Researcher: The target is the anti-sigma F factor antagonist from Bacillota: MEIEKLICDDCLIMRLRGELDHHQAEQVRAAADEALQDKGLQRLILNLGGLSFMDSAGIGVILGRYKQMQQRQGQMAICEIPRAVAKVLEISGIPRVIPFYKSEIEALRQTARGAAVKRRARQR

The starting nanobody, numbered sequentially along its chain: EVQLVESGGGLVQAGGSLRLSCVASGITLKGSLTAWYRQPPGNERDWVATILGDITLYADSVKGRFTVSRDNAKNTLYLQMNSLEPEDTATYYCWDLRKNIWGQGTLVTVSS

A model of the two together, with the target as the first chain:
Amino acid sequence: MEIEKLICDDCLIMRLRGELDHHQAEQVRAAADEALQDKGLQRLILNLGGLSFMDSAGIGVILGRYKQMQQRQGQMAICEIPRAVAKVLEISGIPRVIPFYKSEIEALRQTARGAAVKRRARQR
Amino acid sequence: EVQLVESGGGLVQAGGSLRLSCVASGITLKGSLTAWYRQPPGNERDWVATILGDITLYADSVKGRFTVSRDNAKNTLYLQMNSLEPEDTATYYCWDLRKNIWGQGTLVTVSS
Repeated sequence: MEIEKLICDDCLIMRLRGELDHHQAEQVRAAADEALQDKGLQRLILNLGGLSFMDSAGIGVILGRYKQMQQRQGQMAICEIPRAVAKVLEISGIPRVIPFYKSEIEALRQTARGAAVKRRARQR
Repeated sequence: EVQLVESGGGLVQAGGSLRLSCVASGITLKGSLTAWYRQPPGNERDWVATILGDITLYADSVKGRFTVSRDNAKNTLYLQMNSLEPEDTATYYCWDLRKNIWGQGTLVTVSS
């Protein structure tokens, strides 16, 4: 499993490559937890374009990050879902709860809108 | 043999409640991703709720009214349905990812 982390403004982008299974799930979880210690990060984008396989442990990683971003009133999105994992994501119900975008650029654009809306709501 | 058996469906008035059960045999539900789907008459199967560990997800149409849960000791998945509406009329199915299997379904009819 290869994990690339990038920070753009208040957004953490995590690009995952390889197989996301029981053995690799903890590595991704630990990387996300470490980065999200920065409370200034209010958006998380998971780029799944490099994944060749994902099981229920991988679904658990995604759901755990979703809960984490919900707790800080942040935004989460998934992008570049490869064919190899599209079916398991679809039947899990995740695409109906977490926004899915075709590209990282679109995910960045759309989550920036959501983050601005949440900041205004909190200020009110 | 791996089997999921739904029960608890029936006829209920709008505003009423039902609790559906899905008993698993030949597979342990603890740690598995399991879900409730429903198929309204003449329509396709539609996602209702998912549970994995402590995390639950709900379709917008049922959020706040339905609660999914699991009893590991009984190897049973539950769907508590409150404030039922005629649009909730469907055959309800449980599903398990590990074995990619469906139950036989249980019919819920909500009358106005």

Modeller: Every structure and effect here comes from a computed prediction of the interface, not from measurement.

Researcher: Evaluate L97F in CDR3: is predicted binding better, worse or equivalent?

Modeller: Equivalent. The binder's Leu97 lies against target Ser56 and Val88. Phenylalanine keeps both and reaches Asp55, but binder Leu33 loses target Ser92, perhaps offsetting that gain. The starting design remains the baseline.

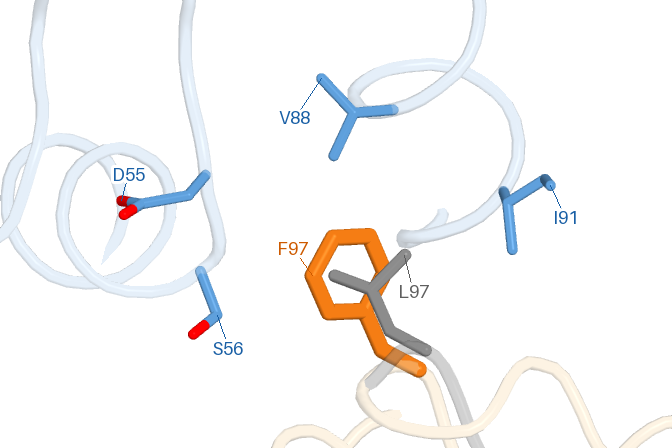
L97F beside target Asp55, Ser56, Val88 and Ile91, with the old side chain gray, the new one orange and target residues blue. Here and below, any dashes link polar atoms that lie close in one sampled model; a bond that most other predictions lack is treated as absent in the text.

Researcher: Does the T50N variant, in CDR2, hold onto the target as well as before?

Modeller: No, it is predicted to hold far less well. The binder's Thr50 hydrogen-bonds to the backbone of target Ser92, and with asparagine the complex cannot be modelled reliably. Asparagine can also hydrogen-bond, but its longer reach probably suits this spot poorly.

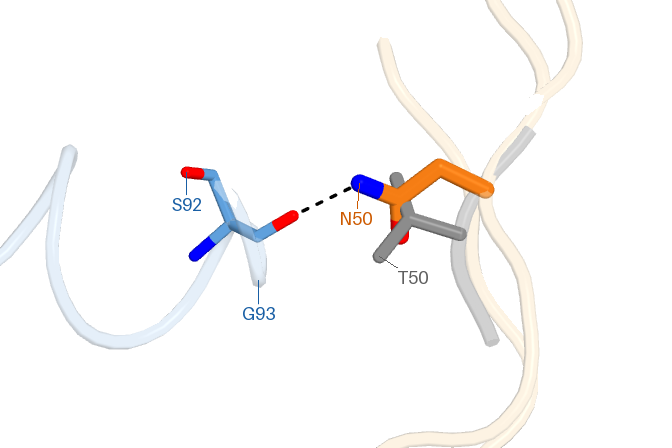
T50N near target Ser92 and Gly93.

Researcher: Is I55F, also in CDR2, likely to hurt the interaction?

Modeller: No, it is expected to help. The binder's Ile55 meets Leu63 and Lys67 on a target helix, and phenylalanine adds Gly64. Glycine has no side chain, so it plausibly leaves room for a flat ring to settle against the helix. This candidate becomes the baseline.

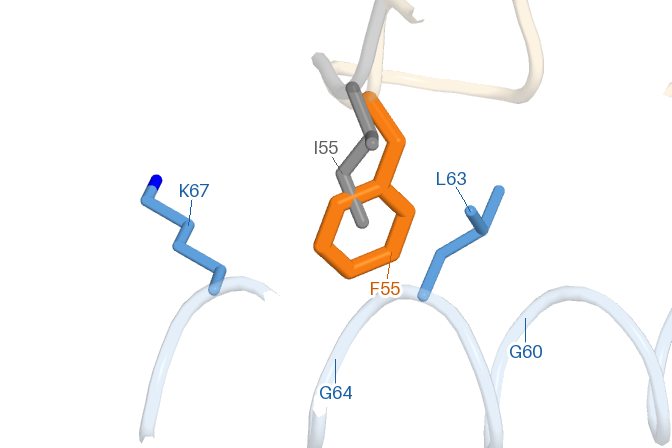
I55F with target Gly60, Leu63, Gly64 and Lys67.

Researcher: Tell me whether F55E affects binding.

Modeller: It seems to: predicted binding weakens. Glutamate keeps only target Leu63 and forms no salt bridge with Lys67. Binder Leu52 also loses target Leu63, and binder Leu97 loses target Val88. The patch apparently favors nonpolar surface over a complementary charge, so Phe55 stays.

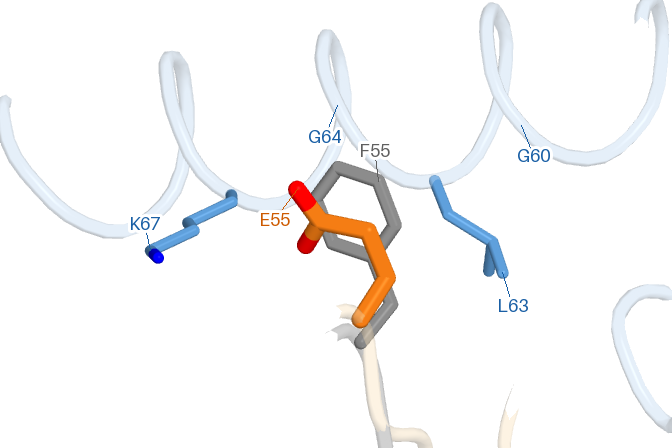
F55E with target Gly60, Leu63, Gly64 and Lys67.

Researcher: Identify the impact of L52S, in CDR2, on binding strength.

Modeller: Predicted strength drops sharply. The binder's Leu52 nestles against Ser56, Ile59 and Leu63 of the target helix, whereas serine only grazes Ser56, Gly60 and Leu63. A small polar group likely leaves this hydrophobic stretch poorly covered.

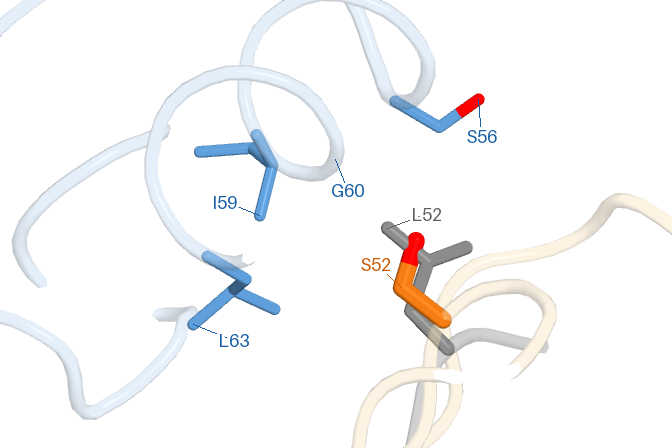
L52S facing target Ser56, Ile59, Gly60 and Leu63.

Researcher: Evaluate L97V: better, worse or equivalent?

Modeller: Equivalent in the prediction. The shorter valine gives up target Ser56 and just brushes Val88, suggesting that leucine's contacts here contribute little. The baseline keeps Leu97.

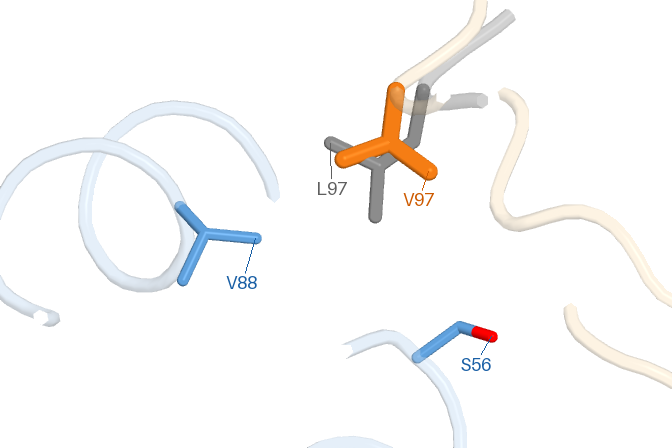
L97V near target Ser56 and Val88.

Researcher: Does the L33E variant, in CDR1, hold on as well?

Modeller: No, its predicted hold is far weaker. The binder's Leu33 rests on target Ile59 and Ser92, while glutamate yields no trustworthy bound structure. Burying a charge against isoleucine is probably costly.

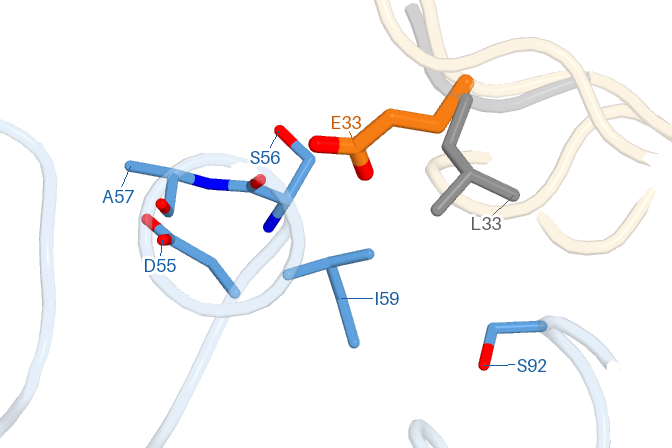
L33E laid onto the earlier design's pose, near target Asp55, Ser56, Ile59 and Ser92.

Researcher: Is L33F/L57Q/L97S likely to hurt?

Modeller: Yes, severely, by prediction, and the binder's placement becomes uncertain. In the baseline, its CDR2 residue Leu57 covers target Leu63, Tyr66, Ile94 and Val97, a hydrophobic patch that glutamine may suit poorly. But phenylalanine could also crowd target Ile59, and serine removes nonpolar surface beside target Val88, so no single substitution can be blamed.

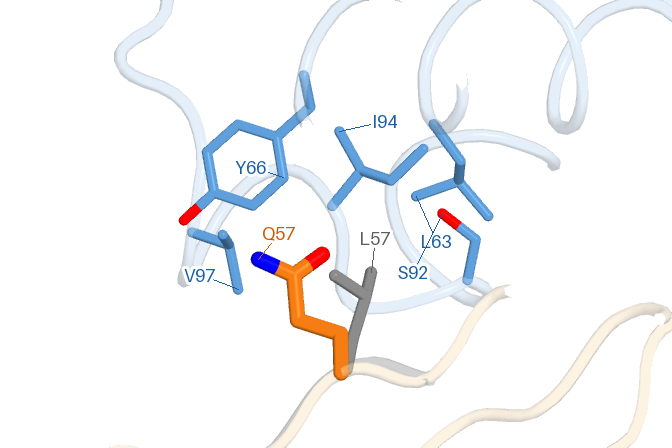
L57Q laid onto the earlier design's pose, among target Leu63, Tyr66, Ile94 and Val97.

Researcher: Tell me whether L97M affects binding.

Modeller: It seems to: modelled binding improves. Methionine retains target Ser56 and Val88 and extends to Asp55 and Ile59. The binder's framework Tyr37 gains side-chain packing with target Ile91, though binder Leu57 loses target Tyr66. The flexible chain may help by reaching Ile59, which leucine, valine and phenylalanine all miss. Met97 joins Phe55 in the baseline.

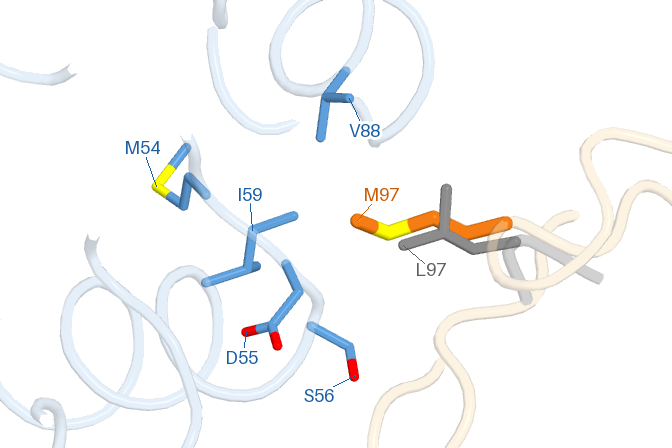
L97M with target Met54, Asp55, Ser56, Ile59 and Val88.

Researcher: Identify the impact of L57M/M97F/N100S.

Modeller: Predicted binding strength falls steeply, and no dependable complex emerges. This candidate alters the binder's Leu57, which covers target Leu63, Ile94 and Val97, along with Met97 and CDR3's Asn100, which only skims target Lys87. Phenylalanine at 97 is tolerated in the starting design, hinting at trouble elsewhere, but the effects cannot be separated.

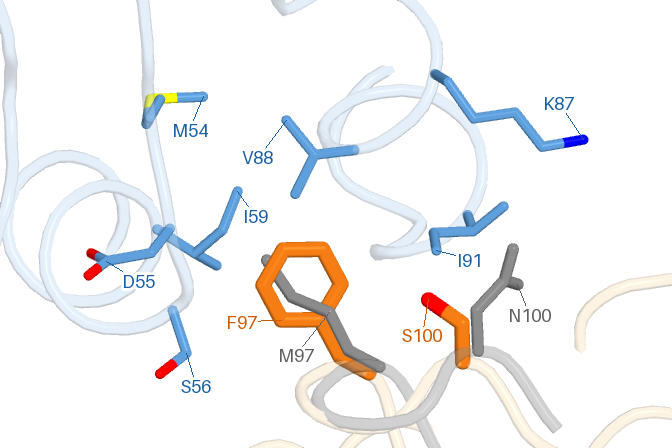
M97F/N100S near target Asp55, Ser56, Ile59, Lys87 and Val88.

Researcher: Evaluate F55S: better, worse or equivalent?

Modeller: Much worse, as predicted. Serine keeps target Leu63 but loses Gly64 and Lys67, and binder Leu57 regaining target Tyr66 does not compensate. As with glutamate, losing the broad nonpolar ring seems to be the cost.

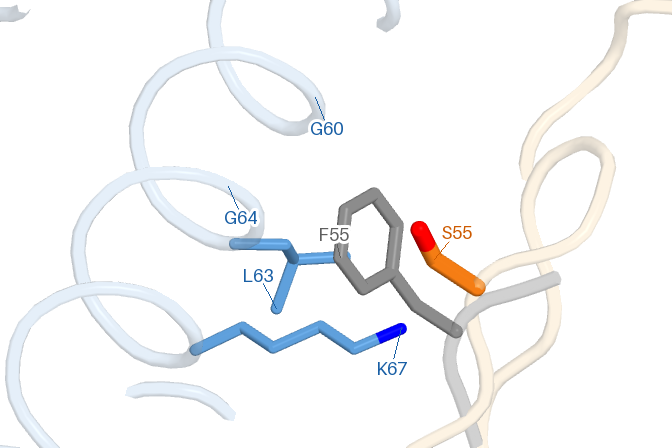
F55S with target Gly60, Leu63, Gly64 and Lys67.

Researcher: Does the G31N variant, in CDR1, hold on as well?

Modeller: Yes, about as well in the prediction. The binder's residue 31 hydrogen-bonds to target Ser56 through its backbone, which asparagine does just as glycine does. The baseline is unchanged.

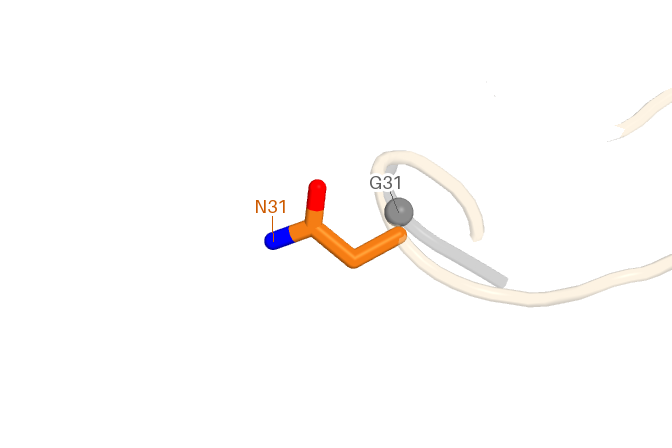
G31N, with no target residue close enough to be drawn.

Researcher: Is L33V/F55I/M97L likely to hurt?

Modeller: Yes, it is expected to hurt greatly. In the binder, Val33 trades target Ser92 for Ser56, Ile55 reaches only target Leu63, and Leu97 loses target Asp55 and Ile59. Binder Leu52 also slips off target Ser56 and Ile59, although binder Leu57 recovers target Tyr66. Two earlier gains are undone at once, so valine's share is unclear.

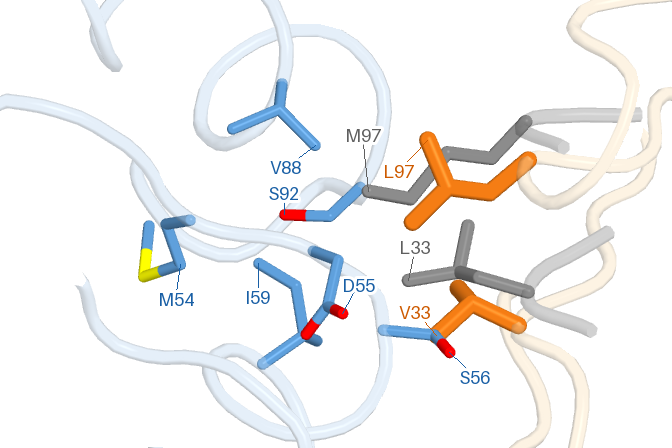
L33V/M97L near target Asp55, Ser56, Ile59, Val88 and Ser92.

Researcher: Tell me whether L33T/L52I/L57T affects binding.

Modeller: It seems to: predicted binding weakens drastically, with no convincing arrangement of the two proteins. These binder leucines together cover target Ser56, Ile59, Leu63, Ser92, Ile94 and Val97. Every replacement branches close to the backbone, and the threonines are shorter and more polar, so the combined surface probably fits poorly.

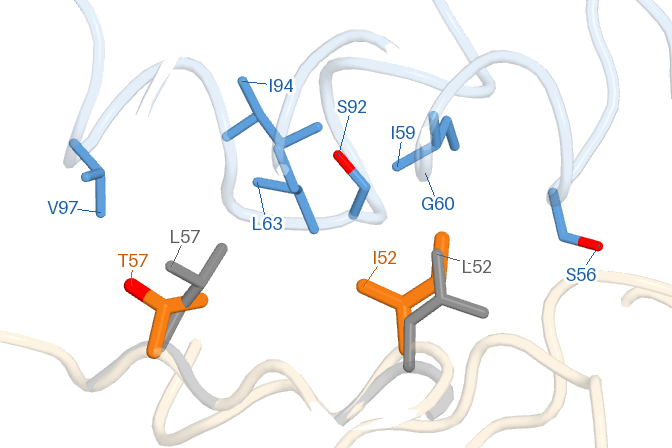
L52I/L57T laid onto the earlier design's pose, near target Ile59, Leu63, Ile94 and Val97.

Researcher: Identify the impact of T28D/G31N/T34N, all in CDR1.

Modeller: Predicted binding strength increases. Binder positions 28 and 34 make no lasting target contact before or after, and position 31 keeps its backbone bond to target Ser56, so contacts do not explain the gain. G31N alone is neutral, pointing to the other substitutions or the combination. All three enter the baseline.

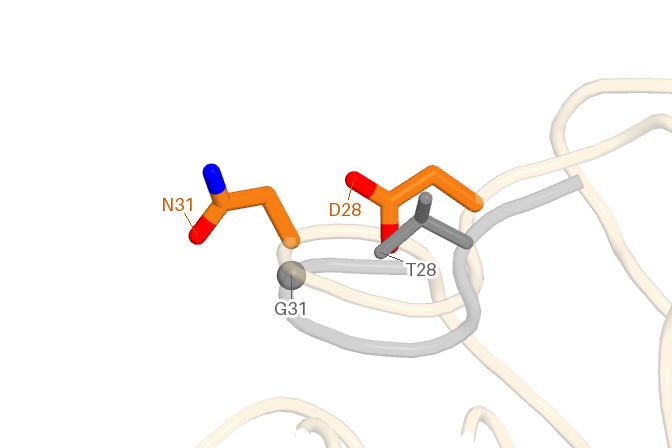
T28D/G31N, with no target residue close enough to be drawn.

Researcher: Evaluate N31D/S32K/T50L: better, worse or equivalent?

Modeller: Far worse in the prediction, with the binding mode left unresolved. Leucine cannot make the hydrogen bond from binder Thr50 to target Ser92. New charges also replace binder Asn31 and Ser32, which lightly touches target Ser56. Losing Thr50 is a plausible cause given T50N, but it is not isolated here.

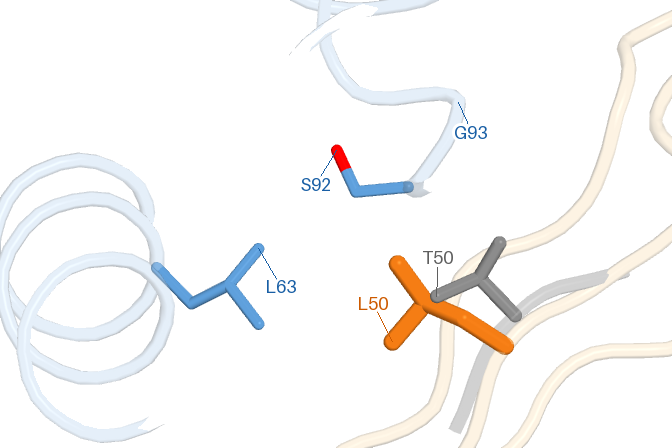
T50L near target Leu63, Ser92 and Gly93.

Researcher: Which design is best overall?

Modeller: The one carrying T28D/G31N/T34N/I55F/L97M, predicted to bind far better than the start, with a confidently modelled interface: EVQLVESGGGLVQAGGSLRLSCVASGIDLKNSLNAWYRQPPGNERDWVATILGDFTLYADSVKGRFTVSRDNAKNTLYLQMNSLEPEDTATYYCWDMRKNIWGQGTLVTVSS

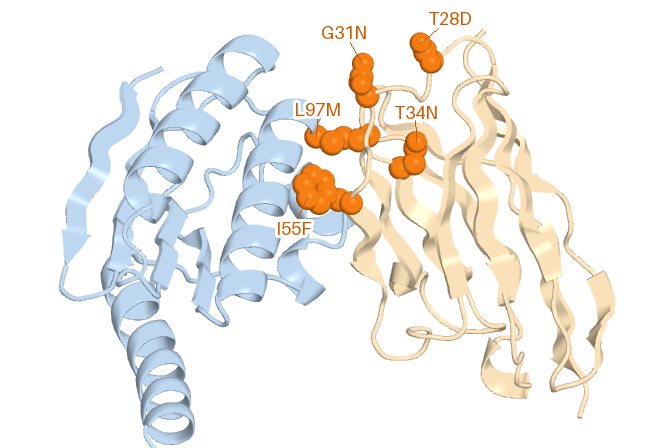
The final complex, with the target pale blue, the binder pale orange and side chains that differ from the start as orange spheres.

Researcher: What does this target want from a binder?

Modeller: The predictions favor close nonpolar coverage of its helices. In the binder, that means leucines at 33 and 52 against target Ile59, an aromatic ring at 55 over target Leu63, Gly64 and Lys67, and flexible methionine at 97 spanning target Ile59 and Val88. Binder Leu57 sits on target Leu63 and Val97, though it is only ever changed alongside other positions.

They also favor keeping binder Thr50 for its hydrogen bond to target Ser92. Binder Tyr37 bonds to the backbone of target Ile91, which binder Trp95 and Trp102 also contact, while binder Trp47 covers target Gly93, Arg96 and Val97. These aromatics are untested. Binder position 31 bonds through its backbone and accepts glycine or asparagine, and the best design pairs Asn31 with Asp28 and Asn34.

The changes to avoid in the binder, on these predictions, are glutamate at 33 or 55, serine at 52 or 55, and replacing Thr50, even with another polar residue.